Substitutions in a minibinder against 6-pyruvoyl tetrahydrobiopterin synthase

A helical binder at this site had to satisfy two kinds of chemistry: exposed leucine and phenylalanine side chains, which favor a nonpolar cover, and nearby polar groups, which need partners if they lose their water. The target was isoform 2 of 6-pyruvoyl tetrahydrobiopterin synthase from Percomorphaceae, and the binder had 64 residues. All structures and outcomes here were computed, with each substitution judged from a predicted complex and nothing measured.

Target sequence: MAESSGNPPAERIGYITRVQSFSACHRLHSLRLSDEENKEVYGKCNNPYGHGHNYKVEVTVRGKIDPVTGMVMNLTDLKKCIEIRTFHQTFLLSLTSTTENLAVYIWDNMAKALPASLPYEIRIHETDKNIVVYRGE

Starting binder: QRFNPEEMKEKIKEVYEENGLEELAEEFLKEFDKVFDKRPDFTVDAEVFLASLESLIEQIKEEQ

In silico complex, binder last:
Amino acid sequence: MAESSGNPPAERIGYITRVQSFSACHRLHSLRLSDEENKEVYGKCNNPYGHGHNYKVEVTVRGKIDPVTGMVMNLTDLKKCIEIRTFHQTFLLSLTSTTENLAVYIWDNMAKALPASLPYEIRIHETDKNIVVYRGE
Amino acid sequence: QRFNPEEMKEKIKEVYEENGLEELAEEFLKEFDKVFDKRPDFTVDAEVFLASLESLIEQIKEEQ
């Protein structure tokens, strides 16, 4: 069988994103209480129409798709970059810092943990409509 | 009611122990001290903090 071309295949670039959620309560709500109990305890602060009682953090890396493994990187290694310890730090900083500074913090941790060419973007959904993006610049 | 940093730490220990997460609590409290070491006058609404903490634990359990 003839090869499809006389040249090596072009390098293919992939982007992989891991999503991690954590709550900073924009709405007061206990998972140990019923919906009725939550309304009675928290009153107007339990308004269910609010958005953004969950932060959603998207960590994206960019790199060559390895022709043997088919991966940009091992997803287990990406998961470790946002392991439980980083998760706690993210929670604590969300209490005291702007979302922009939180994104920078997460970027710095990712950059320490990964080869320098892989970090591409931190995207934080503060609410459904308020999104902060940081790309290391 | 409001929690100061020491009260926040007490609740972290309590809630994590209730959920069998004692080792994680020890690590969490180390990070807590780094953030709040210079902020003894910080306070947070107790109900907000407890609800957020319970939500955090649910996320941790989902990831394990």
């Amino acid at each position: 069988m003839a090869e499809s071309s006389g040249n090596p295949p072009a390098e293919r670039i992939g982007y992989i994103t891991r999503v991690q959620s954590f709550s900073a309560c924009h709405r007061l709500h206990s998972l140990r209480l019923s919906d009725e109990e939550n309304k009675e305890v928290y009153g107007k602060c339990n308004n269910p129409y609010g958005h953004g009682h969950n932060y959603k953090v998207e960590v994206t890396v960019r790199g060559k798709i390895d022709p043997v493994t088919g991966m940009v990187m091992n997803l287990t290694d990406l998961k470790k970059c946002i392991e439980i310890r980083t998760f706690h730090q993210t929670f604590l900083l969300s209490l005291t810092s702007t979302t922009e500074n939180l994104a920078v913090y997460i970027w710095d941790n990712m950059a320490k943990a990964l080869p320098a060419s892989l970090p591409y973007e931190i995207r934080i959904h503060e609410t459904d409509k308020n999104i902060v993006v940081y790309r290391g610049e | 009611q409001r929690f100061n940093p020491e009260e926040m730490k007490e609740k972290i220990k309590e809630v994590y122990e209730e959920n069998g997460l004692e080792e994680l609590a020890e690590e969490f409290l180390k990070e807590f001290d780094k953030v709040f070491d210079k902020r003894p006058d910080f306070t947070v609404d107790a109900e907000v903090f407890l609800a957020s903490l319970e939500s955090l634990i649910e996320q941790i359990k989902e990831e394990q």

In the starting model, binder helix 2 lay along the target's helical surface from Ile84 to Thr96, while helix 3 reached both that surface and the stretch around target Ser23. Each step was compared with the parent, meaning the best design up to that point.

1. Changing alanine 51 to serine, in binder helix 3, was predicted to be harmful. The alanine had made no regular contact with the target, and the serine variant could not be placed reliably. Serine favors helices less than alanine does, which may have mattered, but the contacts offered no explanation. The starting design remained the parent.

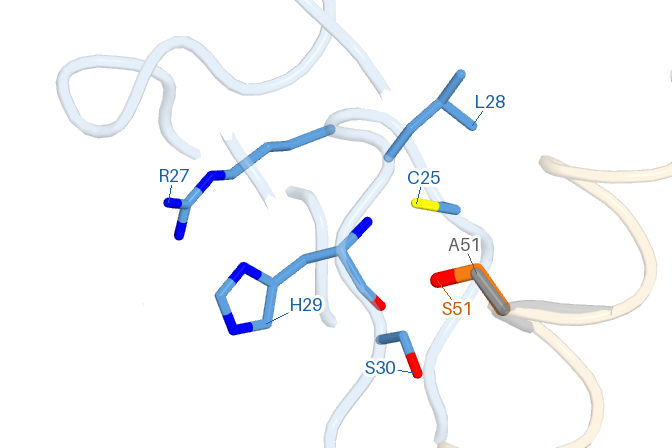
Binder alanine 51 to serine, laid onto the parent's pose near target Cys25, Arg27 and His29, with the old side chain gray, the new one orange and target residues blue. Dashes in these pictures mark polar contacts in a single prediction; the text goes by what most predictions agree on, which may be fewer bonds.

2. Glutamate 47 to lysine, also in helix 3, was predicted to be very helpful, and this variant became the parent. Neither side chain touched the target consistently, although the backbone of binder Ser52 gained a hydrogen bond to target Ser23. The charge reversal may have helped seat the helix through longer-range electrostatics, but no contact of the lysine itself accounted for the gain.

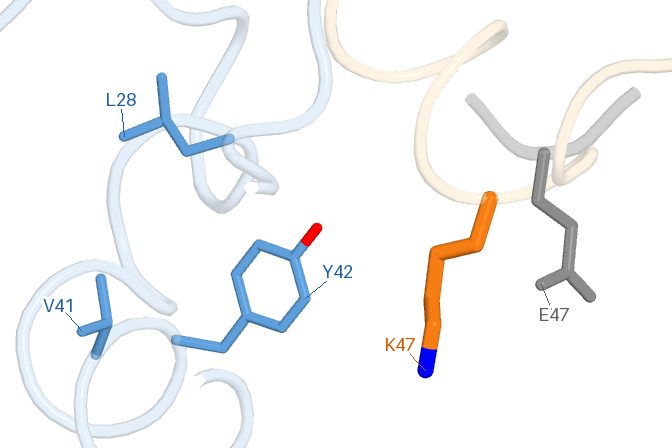
Binder glutamate 47 to lysine, with target Leu28, Val41 and Tyr42.

3. Replacing phenylalanine 32 with leucine in helix 2 was predicted to be severely harmful and was not kept. The ring had rested against target Leu92, and without it no dependable binding arrangement emerged. Leucine is also hydrophobic, so the ring's size or shape probably mattered, either against the target or within the binder's core.

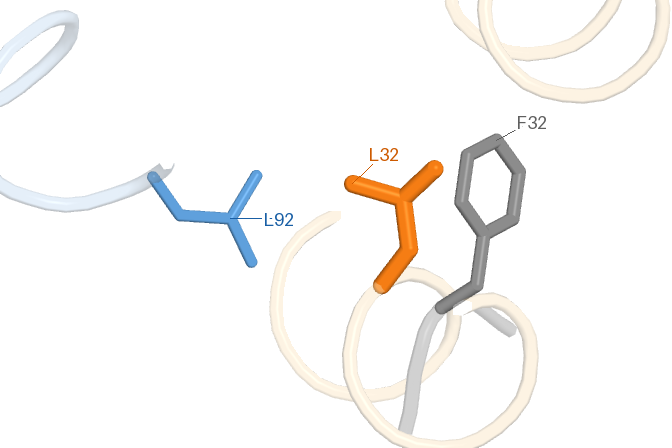
Binder phenylalanine 32 to leucine, with target Leu92.

4. Leucine 24 to isoleucine, glutamate 31 to leucine, valine 35 to tyrosine and serine 52 to glycine were together predicted to be very harmful. Binder Ile24 only grazed target Ile84, which the leucine had covered. Binder Leu31 still touched target Arg85 and Gln89, but could not replace the glutamate's salt bridge and hydrogen bond. Binder Tyr35 kept contact with target Leu92 and traded Thr96 for Leu93. In helix 3, Gly52 lost the serine's hydrogen bonds to target Ser23 and Ala24 and its fit against Cys25 and Phe91. Any of these could have outweighed the contacts gained elsewhere, and the parent stayed.

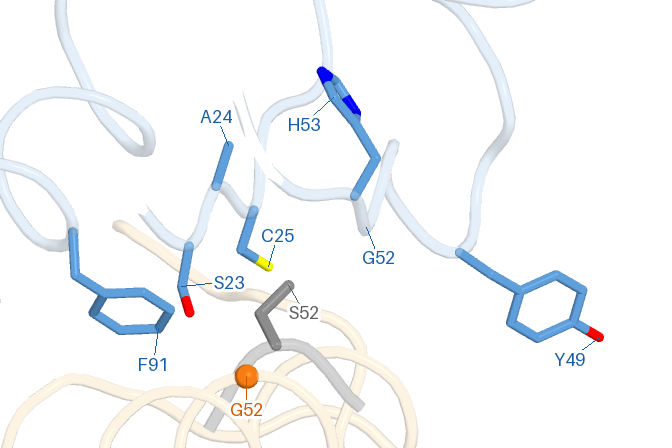
Binder serine 52 to glycine, with target residues including Ser23, Ala24, Cys25 and Phe91.

5. Arginine 39 to glutamine, in the loop after helix 2, was predicted to be strongly harmful and was dropped. Both side chains touched target Thr96, but the binder shifted. Its Glu31 lost the hydrogen bond to target Gln89, and its Ser52 lost those to Ser23 and Ala24, while its Arg2 found target Pro48 and Tyr49. The cost seemed to lie in this repositioning, which the local contact did not explain.

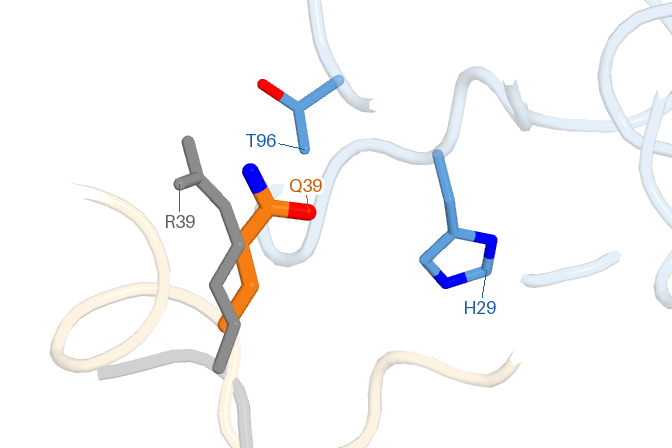
Binder arginine 39 to glutamine, with the parent laid onto the new pose and target His29 and Thr96 drawn.

6. The combination of tyrosine 16 to threonine, leucine 24 to glutamine, phenylalanine 28 to valine and alanine 51 to phenylalanine was predicted to be very harmful. In the parent, Tyr16 of helix 1 had hydrogen-bonded to target His88, Leu24 had covered Ile84, and Phe28 had spanned His88, Phe91 and Leu92. Binder Ala51 had only brushed target Tyr49. The variant had no trustworthy placement and was discarded. Smaller or more polar side chains plausibly left the hydrophobic surface poorly covered, though no single substitution could be blamed.

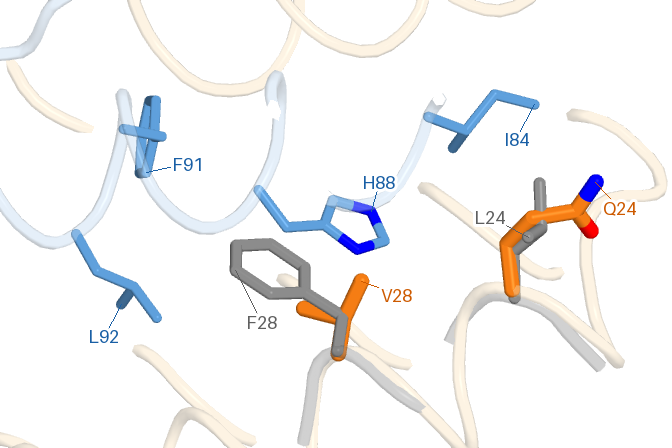
Binder phenylalanine 28 to valine and leucine 24 to glutamine, laid onto the parent's pose by target Ile84, His88, Phe91 and Leu92.

7. Phenylalanine 28 to isoleucine, glutamate 31 to isoleucine, phenylalanine 36 to isoleucine and phenylalanine 49 to leucine were jointly predicted to be highly harmful, so none was kept. Besides Phe28 and the polar contacts of Glu31, the binder gave up the Phe36 ring against target Leu95 and Thr96 and the Phe49 ring against Cys25 and Phe91. The complex was too uncertain to interpret, but losing so much aromatic bulk at once may have disturbed both core and interface.

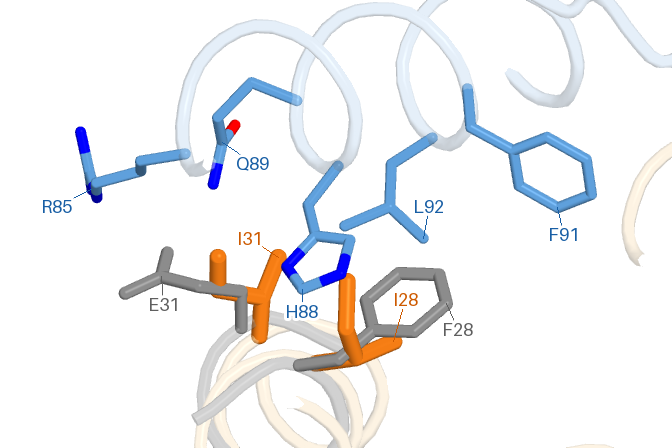
Binder phenylalanine 28 and glutamate 31 each changed to isoleucine, laid onto the parent's pose by target Arg85, His88, Gln89, Phe91 and Leu92.

8. Glutamine 59 to serine, in helix 3, was predicted to be helpful and gave a new parent. The glutamine had lain against target Phe22 and Ser23 and hydrogen-bonded to the Ser23 backbone, whereas the serine touched Phe87. Since the design improved despite losing that bond, the bond appeared dispensable, and a short side chain may have fitted more easily here.

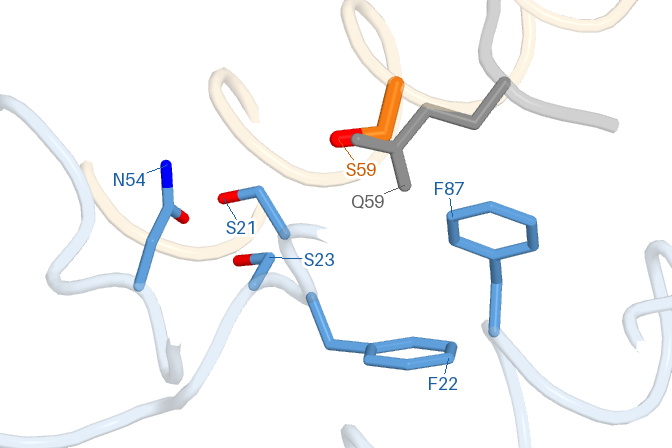
Binder glutamine 59 to serine, with target Ser21, Phe22, Ser23, Asn54 and Phe87.

9. Tyrosine 16 to phenylalanine, phenylalanine 36 to leucine, valine 44 to isoleucine and glutamate 54 to tryptophan were predicted to be very harmful as a set. They removed the hydroxyl that had bonded to target His88 and the ring beside Leu95 and Thr96. Binder Val44, in the loop, had made only glancing contact, and Glu54 none that persisted, which made the first two substitutions the more obvious suspects. With no reliable model of the complex, that remained a guess, and the parent was retained.

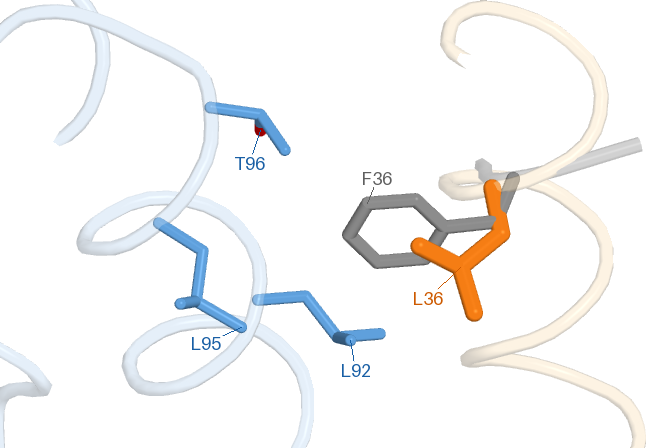
Binder phenylalanine 36 to leucine, laid onto the parent's pose by target Leu92, Leu95 and Thr96.

10. On its own, leucine 24 to threonine was predicted to be strongly harmful and was rejected. The threonine scarcely reached target Ile84 and His88. Binder Val35 also lost target Thr96, and binder Ser52 its backbone bond to Ser23, although Ser55 gained a bond there. Isoleucine had shown the same thin contact in step 4, suggesting that covering Ile84 took leucine's reach as well as its nonpolar character.

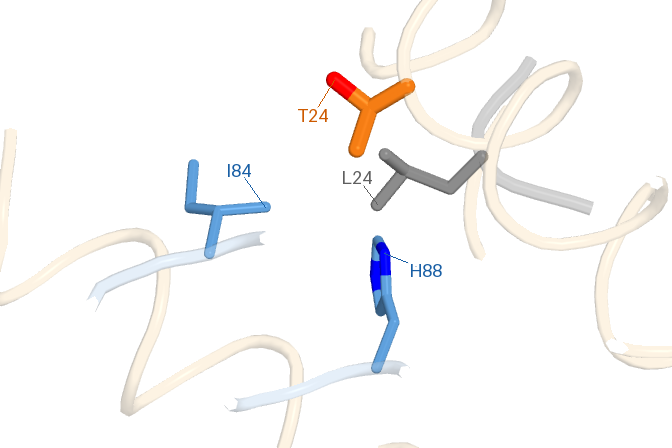
Binder leucine 24 to threonine, with target Ile84 and His88.

11. Phenylalanine 49 to methionine, alanine 51 to glutamate, leucine 53 to phenylalanine and glutamate 63 to arginine, all in helix 3, were predicted to be very harmful together. Binder Met49 lost the ring's contacts with target Cys25 and Phe91, while Glu51 and Phe53 added essentially nothing. Binder Arg63 reached beyond target Phe87 to Lys79, Lys80 and Ile84, and bonded to the backbone of Lys80 and Ile82. However, the binder shifted and lost contacts with target Cys25, Leu95 and Thr96. The gains at the helix end apparently did not compensate, and the parent stood.

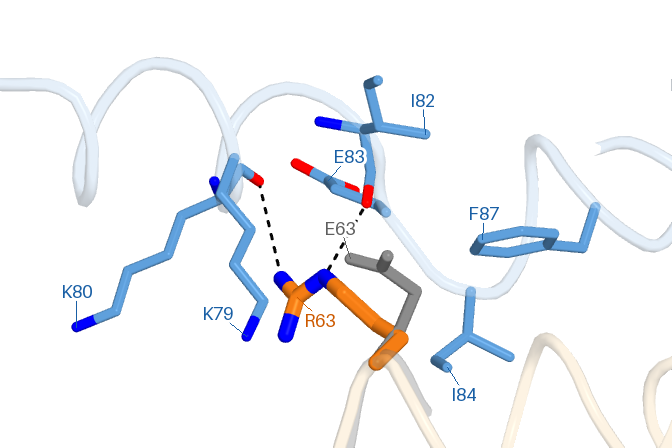
Binder glutamate 63 to arginine, with the parent laid onto the new pose and target residues including Lys80, Ile82, Ile84 and Phe87 drawn.

12. Valine 48 to glutamate, isoleucine 57 to alanine, serine 59 to glutamine and glutamate 63 to leucine, all in helix 3, were predicted to be helpful together and were carried forward. Binder position 48 stayed marginal beside target Cys25, and position 57 stayed out of contact. The restored Gln59 bonded to the backbone of target Ser21 and Ser23. Binder Leu63 touched target Ile84 as well as Phe87, and binder Ile60 also reached Phe87. Leucine plausibly suited this nonpolar patch better than a carboxylate, but its contribution was not isolated, nor was glutamine shown to beat serine.

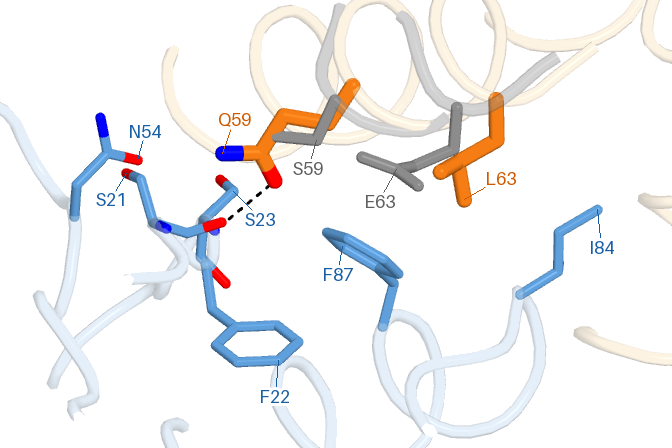
Binder serine 59 to glutamine and glutamate 63 to leucine, with the parent laid onto the new pose and target residues including Ser21, Ser23, Ile84 and Phe87 drawn.

13. Lysine 34 to glutamate, in helix 2, was predicted to be harmless but no improvement, so the parent was kept. Neither residue engaged the target. Binder Ser55 gained a hydrogen bond to target Asn54, while binder Glu31 lost its bond to Gln89. Unlike position 47, this one seemed indifferent to charge.

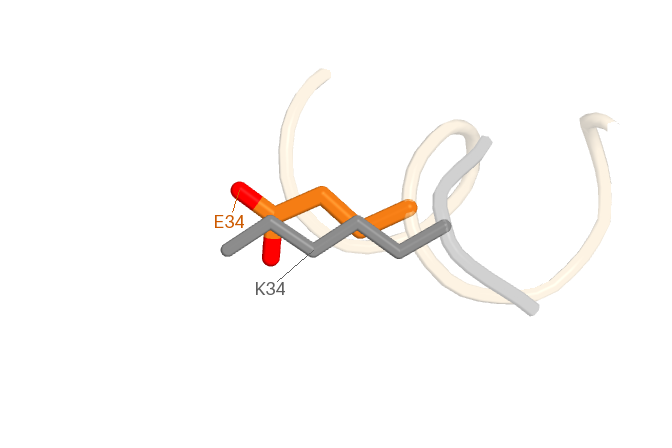
Binder lysine 34 to glutamate, with no target residue near enough to draw.

14. Tyrosine 16 to arginine, phenylalanine 36 to tyrosine, phenylalanine 42 to tryptophan and leucine 53 to phenylalanine were collectively predicted to be severely harmful and were discarded. The parent's loop residue Phe42 had nestled against target Arg27, His29 and Leu95, with Phe36 also touching Leu95 and Leu53 just skimming Phe91. Larger rings may have crowded these spots, and the Tyr16 contact with target His88 was sacrificed too. No credible complex emerged to separate these possibilities.

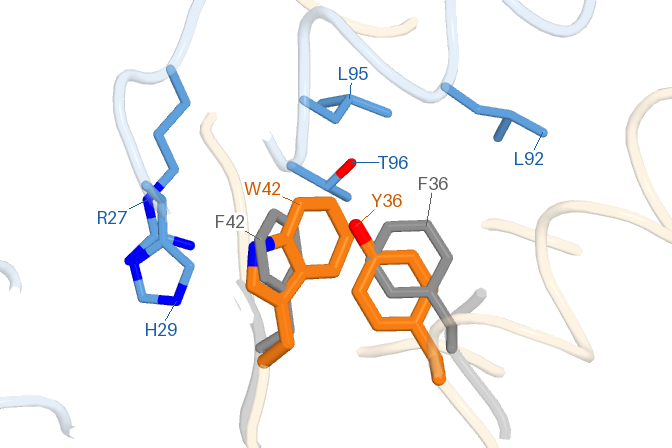
Binder phenylalanine 42 to tryptophan and phenylalanine 36 to tyrosine, laid onto the parent's pose by target Arg27, His29, Leu92, Leu95 and Thr96.

15. Glutamine 59 to phenylalanine was predicted to be very harmful and was not adopted. The ring touched target Gln20 and Phe87 but could not form the glutamine's hydrogen bonds to the strand backbone. Along helix 3, binder Phe49 lost target Cys25, Ser52 lost its bond to Ser23, and Leu56 lost Phe87. Because serine had done well here without those strand bonds, bulk was the likelier problem.

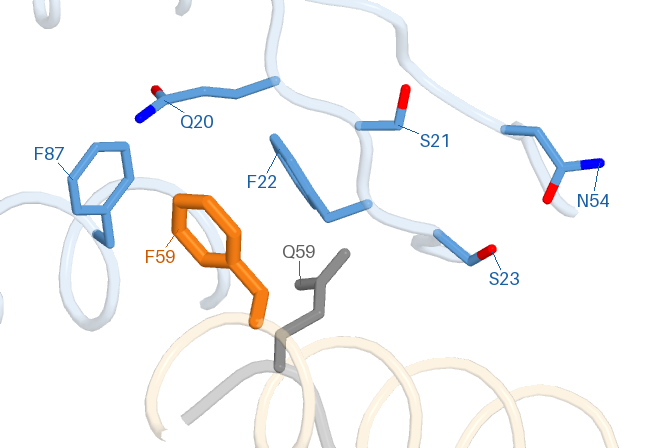
Binder glutamine 59 to phenylalanine, with target residues including Gln20, Ser21, Ser23 and Phe87.

16. Phenylalanine 28 to leucine, arginine 39 to tyrosine, glutamate 48 to valine and isoleucine 60 to valine were predicted to be harmless overall, leaving the parent in place. Binder Leu28 kept target His88 and Leu92 but lost Phe91, and Val60 kept Ile84 but lost Phe87. Binder Tyr39 touched target Leu31 without the arginine's hydrogen bond to its backbone, and position 48 remained peripheral. New contacts from binder Leu53 to target Phe91 and from Leu56 to His88 may have filled in for the smaller side chains.

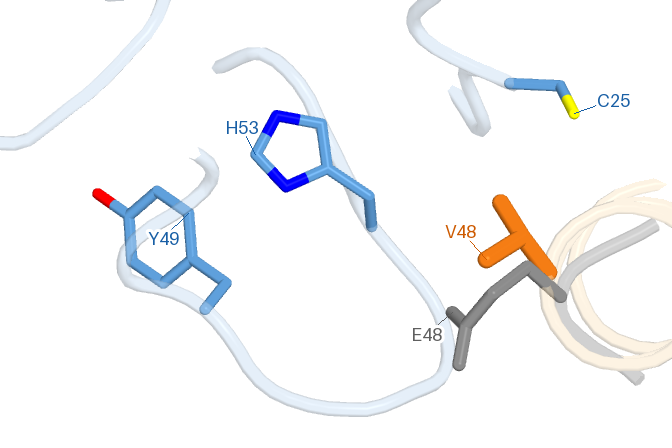
Binder glutamate 48 to valine, with target Cys25, Tyr49 and His53.

The best design was the one from step 12, predicted to be far better than the start and to have a confidently placed interface. It differed by glutamate 47 to lysine, valine 48 to glutamate, isoleucine 57 to alanine and glutamate 63 to leucine.

Final binder: QRFNPEEMKEKIKEVYEENGLEELAEEFLKEFDKVFDKRPDFTVDAKEFLASLESLAEQIKELQ

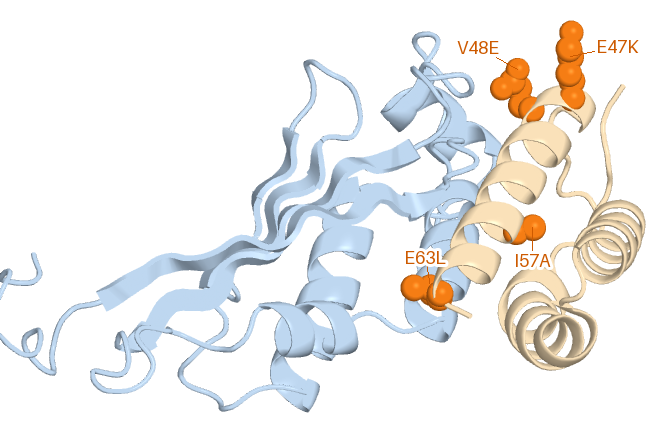
The final complex, with the target pale blue, the binder pale orange and side chains that differ from the start as orange spheres.

The predictions favored a continuous nonpolar cover over the target's helical surface. Binder Leu24, Ile60 and Leu63 covered target Ile84, the latter two also meeting Phe87. Binder Phe28, Phe49 and Leu56 surrounded Phe91, Phe32 met Leu92, and Phe36 and Phe42 met Leu95. Single substitutions supported leucine at 24 and phenylalanine at 32 most directly, while leucine at 28 and valine at 60 were tolerated in combination.

Around that cover, the favored design had polar partners: binder Tyr16 for target His88, Glu27 and Glu31 for Arg85, Arg39 for the Leu31 backbone, and Ser52 for Ser23 and Ala24. Position 59 suited serine or glutamine, and lysine was strongly preferred to glutamate at 47 despite making no steady contact. The predictions argued against threonine at 24, leucine at 32, glutamine at 39, serine at 51, a bulky ring at 59, and replacing several interface aromatics at once.